# Engineering a nanobody against a DUF433 protein

An aspartate near the C-terminus, flanked by a serine and an arginine, marked one end of the site on a bacterial DUF433 domain-containing protein. From this polar tail, the site ran across hydrophobic helical surfaces to the N-terminal segment.

Target sequence: MITLEHSPVHSDPERLGGTLVFRGSRVPAQTLLDYLQDGYDLDGFLKEFPSVARSDAEEFLRLARSSDRG

Starting nanobody: QWQLVESGGGLVQAGGSLRLSCTASGFPSMILRMGWYRQTAGNEREWVAAINIFGTAEYADSVKGRFTISRDNAKNTVYLQMNSLKPEDTAVYYCAARVLTVGNPPTLETYWGQGTPVTVSS

Here is the predicted structure of the unmutated complex.
């Protein structure tokens, strides 16, 4: 278990069960993943969701890409 | 309540194939990657393969070229296609999920299936 003290995301308190949203926003982290799957790049996503800080989106993607290898 | 449900294990002759499946359900947060570990009696679990949410697959050197991991995101299911099986592949295979779990602050945790035994006879 690793606690993320400076997490790019947090639980949205207004949703039952908590949806992970980007810090300081109500934009789900899943929305970024859906955009990337649909062929948008990070710049395209940030243009559509200006409440999301680039640094937070980048850190979330780093977590999602990290490896179990070692 | 979360679940990791494994299937597909069994007994097979050397040179044969098996396909393992693992379906994740009931997780209240994001699964960042899923994969497989294996364990023989008296040894530590050995990482085998993993696939992340972008479809990027990685493999242990001992299985490269023989095993293929794939993911069906719509079903939250991963598959391990095991070809050209050898007796040394005999182990209990465990599904693992690396999960970004809701909370303030959130946590990064690993969840384990119950394991599915694979026996490769010579």
């Amino acid at each position: 278990m690793i606690t993320l003290e400076h997490s790019p995301v947090h639980s949205d308190p207004e949703r039952l069960g908590g949806t992970l949203v980007f810090r300081g926003s109500r934009v789900p982290a899943q929305t970024l993943l859906d955009y990337l799957q649909d062929g948008y790049d990070l710049d395209g996503f940030l243009k559509e969701f200006p409440s999301v800080a680039r640094s937070d989106a980048e850190e979330f993607l780093r977590l999602a890409r990290s490896s179990d290898r070692g | 309540q979360w679940q990791l449900v494994e299937s597909g294990g069994g007994l097979v002759q050397a040179g044969g194939s098996l396909r393992l499946s693992c379906t994740a359900s009931g997780f209240p947060s994001m699964i960042l990657r899923m994969g497989w570990y294996r364990q023989t009696a008296g040894n530590e679990r050995e990482w085998v393969a993993a696939i992340n949410i972008f479809g990027t697959a990685e493999y242990a050197d001992s299985v490269k070229g023989r095993f293929t991991i794939s993911r069906d995101n719509a079903k939250n299911t991963v598959y391990l296609q095991m070809n050209s099986l050898k007796p040394e592949d005999t182990a209990v295979y465990y599904c693992a999920a690396r999960v970004l779990t809701v909370g303030n602050p959130p946590t990064l945790e690993t969840y384990w299936g119950q394991g599915t035994p694979v026996t490769v006879s010579s």

All structures and binding outcomes here were computed, and none was tested by experiment. Residues are numbered sequentially along each chain, without an antibody numbering scheme.

In the starting model, the binder's Arg33 paired with target Asp68. Binder residues Met30 and Leu32 in CDR1, and Ile53 and Phe54 in CDR2, covered the helices, while CDR3 followed the N-terminal segment. Each binder mutant was compared with the baseline, the best design up to that point.

## M30Q, V102H and L108V

Under these mutations, predicted affinity fell sharply. Met30 had lain among target Leu20, Leu33 and Phe60, Val102 against Leu20, and Leu108 along the Ile2 backbone. The mutant could not be placed reliably, so a penalty for burying polar groups was only a plausible explanation.

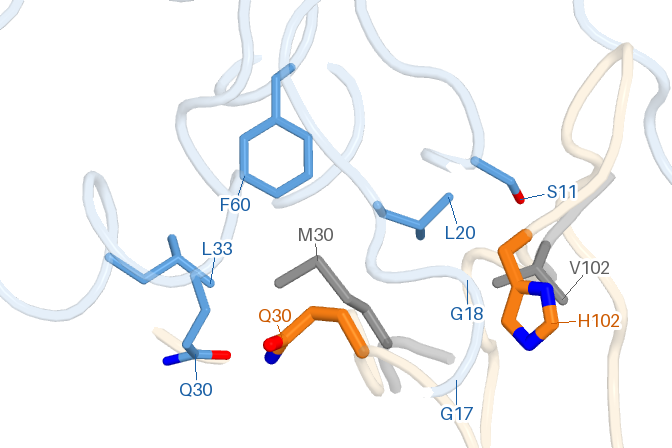
M30Q and V102H near target Leu20, Leu33 and Phe60, with old side chains gray, new ones orange and target residues blue. Only one of the repeated predictions is pictured each time, with dashes for its possible hydrogen bonds; the text goes by what most predictions agree on, which may be fewer bonds.

## N104P and P106F

In a word, the prediction for this CDR3 pair was worse. Proline gave up Asn104's hydrogen bond to the target's Ser11 backbone. Phe106 kept the backbone bond to target Leu4, but its packing shifted from Leu4 toward His10, and the binder's Met30 lost helical contacts.

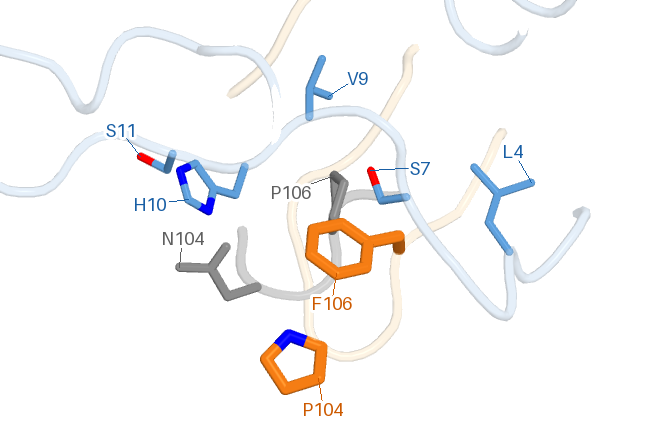
N104P and P106F beside target Leu4, Ser7, His10 and Ser11.

## L32Y, R33H and N104L

Introducing these mutations gave much looser predicted binding. No dependable pose emerged. Tyrosine may have crowded target Leu63 and Ala64, while histidine, short and mostly uncharged, was unlikely to reproduce the salt bridge to target Asp68.

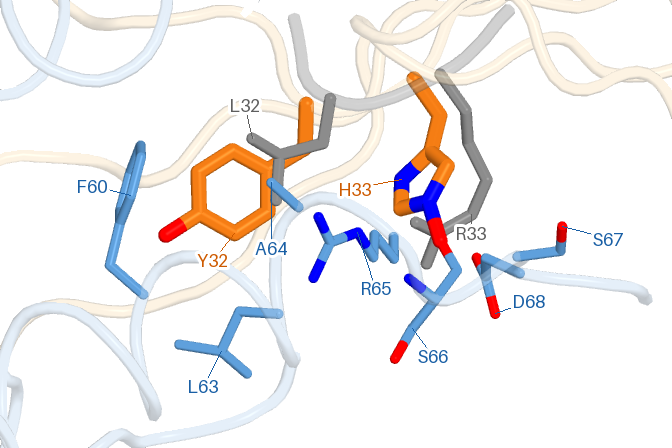
L32Y and R33H near target Leu63, Ala64, Ser66 and Asp68.

## R33T and E109L

Under R33T and E109L, computed affinity went down. Thr33 only grazed target Ser66, forfeiting arginine's hydrogen bonds and its salt bridge to Asp68. In CDR3, Leu109 met target Met1 as glutamate had, which made position 33 the likelier cause.

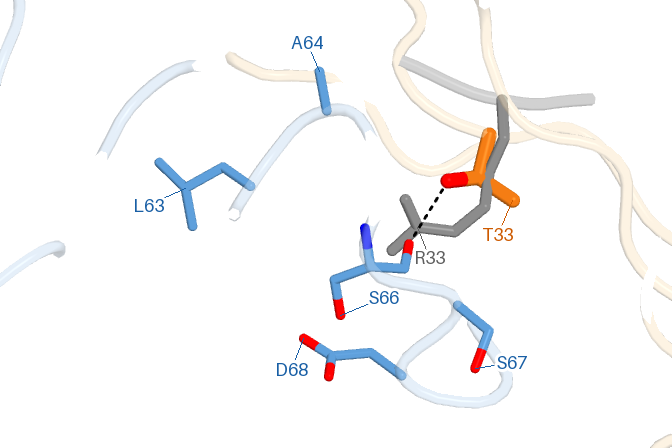
R33T beside target Ser66, Ser67 and Asp68.

## F54L and P106G

The one-word prediction for this pair was better, and it became the baseline. Leu54 kept target Leu33 and Arg65 while releasing Leu61 and Ala64, and Gly106 preserved the backbone bond to target Leu4. The binder's Asn52 and Arg98 gained hydrogen bonds to the target backbone at Ala64 and Ser66. Smaller residues may have let the loops settle, although neither mutation was tested alone.

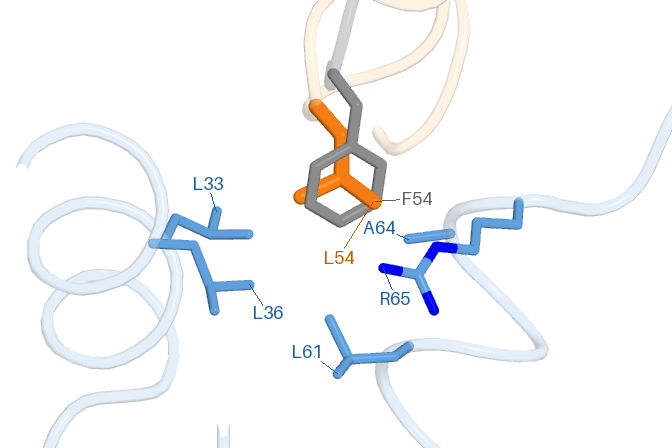
F54L among target Leu33, Leu61, Ala64 and Arg65.

## R33Y and G106A

With R33Y and G106A introduced, modelled binding loosened. Tyr33 rested against target Ser66 and Ser67 but had no charge to offer Asp68. Ala106 added packing against target Leu4, evidently too little to compensate.

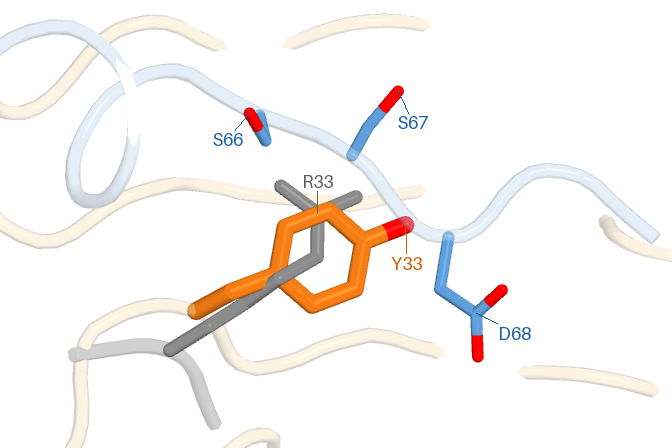
R33Y beside target Ser66, Ser67 and Asp68.

## S29V, E58H and R98L

Under this combination, expected affinity declined. In CDR3, Leu98 lost arginine's hydrogen bonds to target Ser66 and its salt bridge to Asp68, and the bridge from the binder's Arg33 vanished too. His58 dropped a hydrogen bond to target Ser67, while Val29 stayed peripheral. The tail's lost polar partners probably explained the decline.

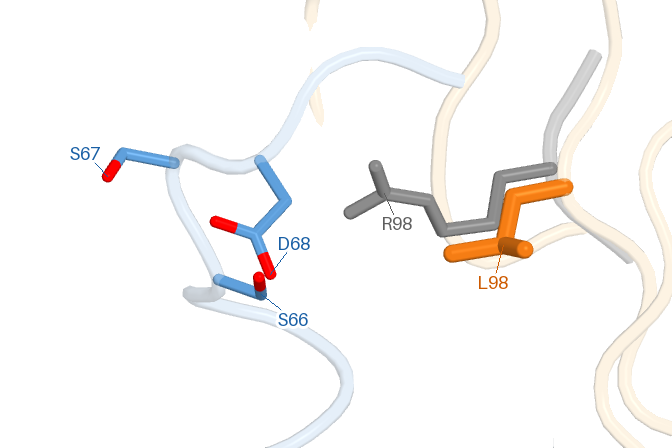
R98L beside target Ser66, Ser67 and Asp68.

## M30I and L32V

Put briefly, the prediction for this pair was far worse. Met30 had contacted target Ala29 and Phe60, and Leu32 had contacted Phe60, Leu63 and Ala64. No trustworthy pose remained. Both replacements were hydrophobic but branched close to the backbone, suggesting that reach and shape mattered here.

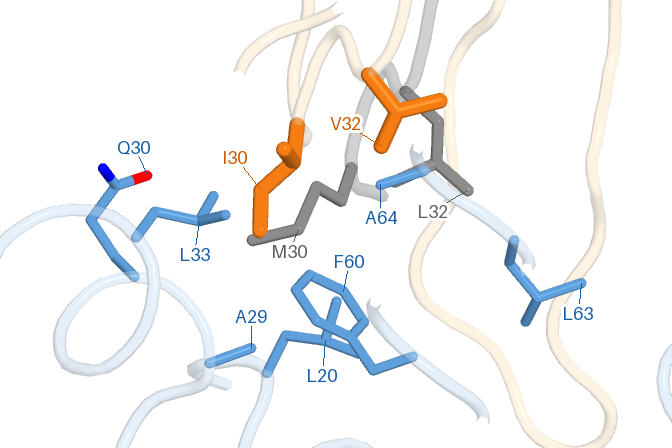
M30I and L32V near target Ala29, Phe60, Leu63 and Ala64.

## L32W, Y59Q and G106W

Introducing these mutations greatly weakened predicted binding and left the pose uncertain. Tyr59 and Gly106 had used their backbones to bond with target Arg69 and Leu4. Tryptophan may have been too bulky at position 106 or in Leu32's place against the target helix.

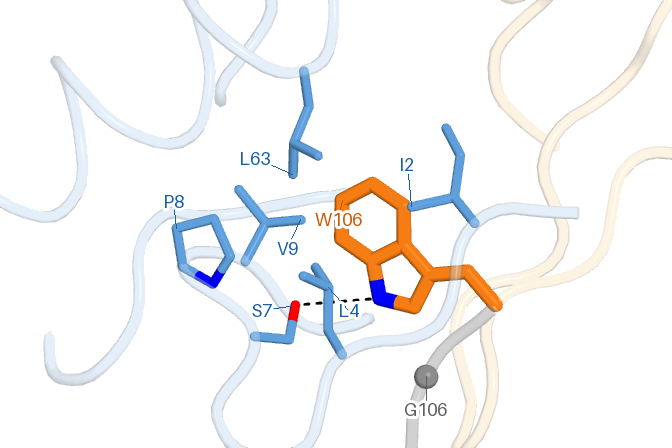
G106W near target Ile2, Leu4, Ser7 and Leu63.

## L54I and T107V

Under L54I and T107V, modelled affinity dropped. Ile54 exchanged target Leu33 for Ala64, whereas Val107 still lay against target Met1. Elsewhere, the binder's Leu100 lost target Phe60, and Arg98 lost a hydrogen bond to target Ser66. Leucine's shape perhaps suited the space between the helices better.

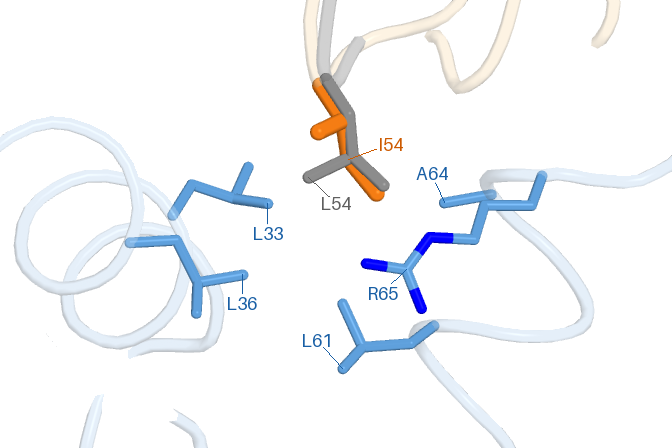
L54I among target Leu33, Ala64 and Arg65.

## A50Q, A57I and P105V

Summed up in a word, the computed outcome was better, and all three mutations were carried forward. Their own contacts explained little: Gln50 brushed target Ser67 and Arg69, Ile57 made no lasting contact, and Val105 met target Thr3 as proline had. The benefit may have been indirect, since the binder's Arg33 gained hydrogen bonds to the target backbone at Leu63 and Asp68.

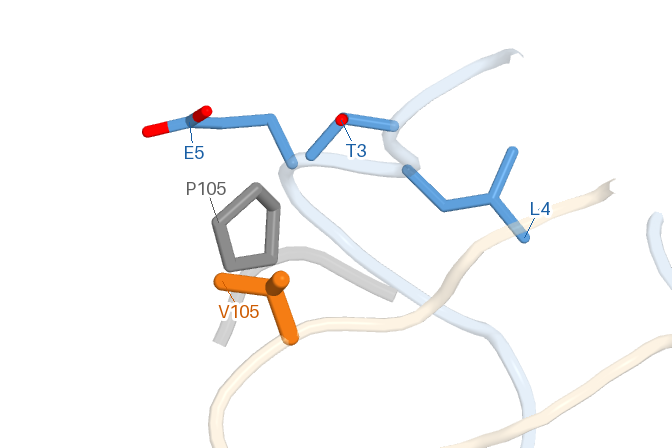
P105V beside target Thr3, Leu4 and Glu5.

## S29G, V102P and N104G

When these mutations were introduced, predicted binding held about steady, and the baseline stood. Pro102 covered target Val9, His10 and Leu20 just as valine had. Gly29 withdrew from target Leu20, and Gly104 only skimmed the target's N-terminal loop.

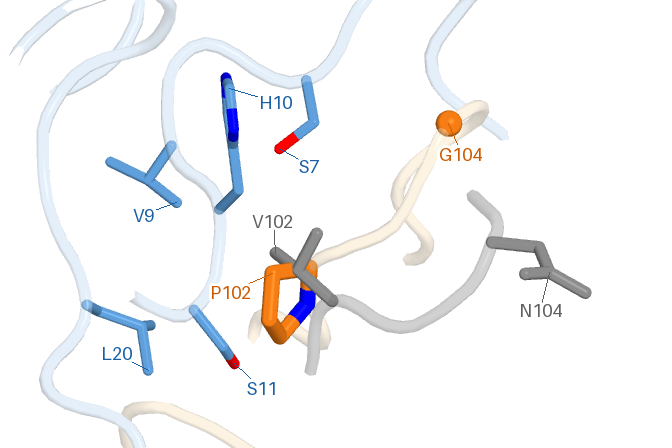
V102P and N104G near target Ser7, Val9, His10 and Leu20.

## R33P, Q50L and E58Q

Under this set, computed affinity fell steeply. Pro33 lost arginine's whole network with target Leu63, Ser66 and Asp68. Gln58 surrendered a hydrogen bond to target Ser67 and a salt bridge to Arg69, while Leu50 merely leaned on Ser67. Removing charged partners from the tail was the probable cause.

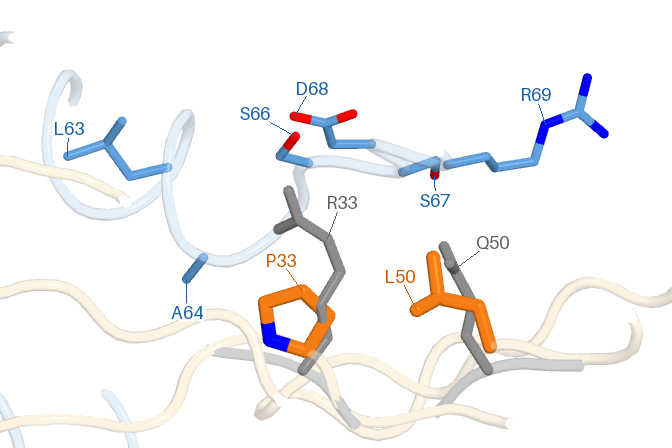
R33P and Q50L near target Ser66, Ser67, Asp68 and Arg69.

## R33L and N52W

In short, the prediction for this pair was far worse, with no credible pose. Leucine could not supply arginine's charge or side-chain hydrogen bonds. Tryptophan may also have crowded the target's Ala64 backbone, to which Asn52 had bonded.

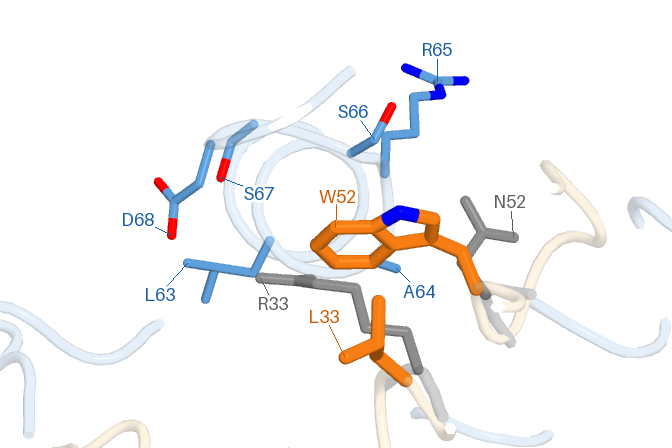
R33L and N52W near target Ala64, Ser66 and Asp68.

## L32I, L108I and E109I

Introducing these isoleucines loosened modelled binding. Ile32 retained only faint contact with target Leu63 and Ala64, and its neighbor Arg33 lost a hydrogen bond to the Leu63 backbone. Ile108 gained packing against target Leu4 and Leu63, and Ile109 stayed on Met1, so the CDR1 losses apparently dominated.

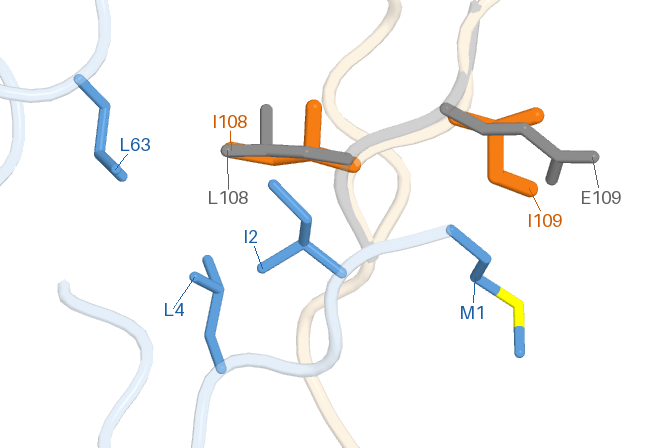
L108I and E109I near target Met1, Ile2, Leu4 and Leu63.

## S29G, V102P and T110V

Under these mutations, predicted affinity went up, and the mutant became the baseline. The Pro102 backbone bonded to target Ser7 while the residue stayed against His10 and Leu20. Gly29 hardly reached target Leu20, and Val110 had no stable contact. Because S29G and V102P had been neutral alongside N104G, the difference presumably came from adding T110V or keeping Asn104. The contacts did not settle which.

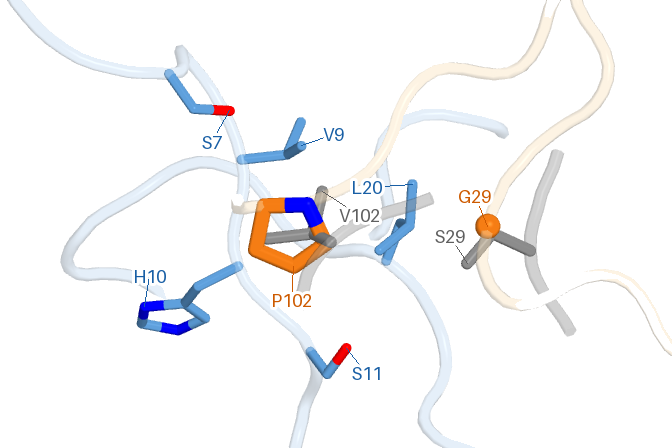
S29G and V102P near target Ser7, His10 and Leu20.

## The final design

The best design carried S29G, A50Q, F54L, A57I, V102P, P105V, P106G and T110V. It was predicted to bind far better than the starting nanobody, with a confidently modelled interface.

Final sequence: QWQLVESGGGLVQAGGSLRLSCTASGFPGMILRMGWYRQTAGNEREWVAQINILGTIEYADSVKGRFTISRDNAKNTVYLQMNSLKPEDTAVYYCAARVLTPGNVGTLEVYWGQGTPVTVSS

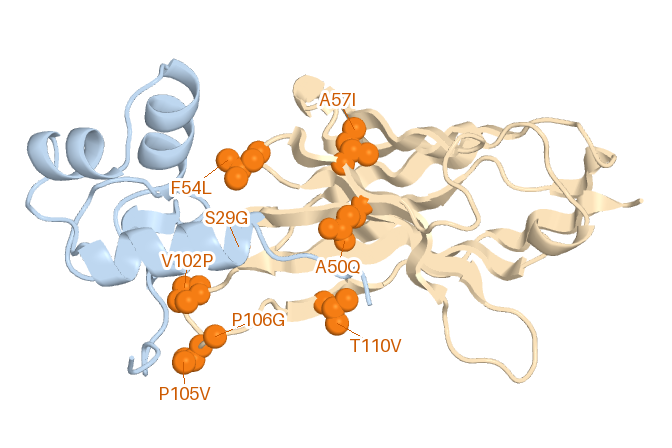
The final complex, with the target pale blue, the binder pale orange and side chains that differ from the start as orange spheres.

## What the predictions favored

At the target's tail, the predictions favored complementary charges and hydrogen bonds. Binder residues Arg33, Arg98 and Tyr37 engaged target Asp68, Gln50 and Glu58 bonded to target Ser67, and Asp61 paired with target Arg69. Every mutant lacking either arginine fared worse, although each also carried other mutations.

On the helices, the models preferred hydrophobic side chains of particular shape: binder Met30 and Leu32 around target Phe60, and Leu54 against target Leu33 and Arg65. Along the N-terminal segment, they favored a CDR3 offering backbone hydrogen bonds to target Ser7, with proline accepted at binder position 102 and glycine at 106.

The changes to avoid, judging from these combined mutations, were uncharged replacements at binder positions 33, 58 and 98, β-branched residues at 30, 32 and 54, and large aromatic rings at 32, 52 and 106.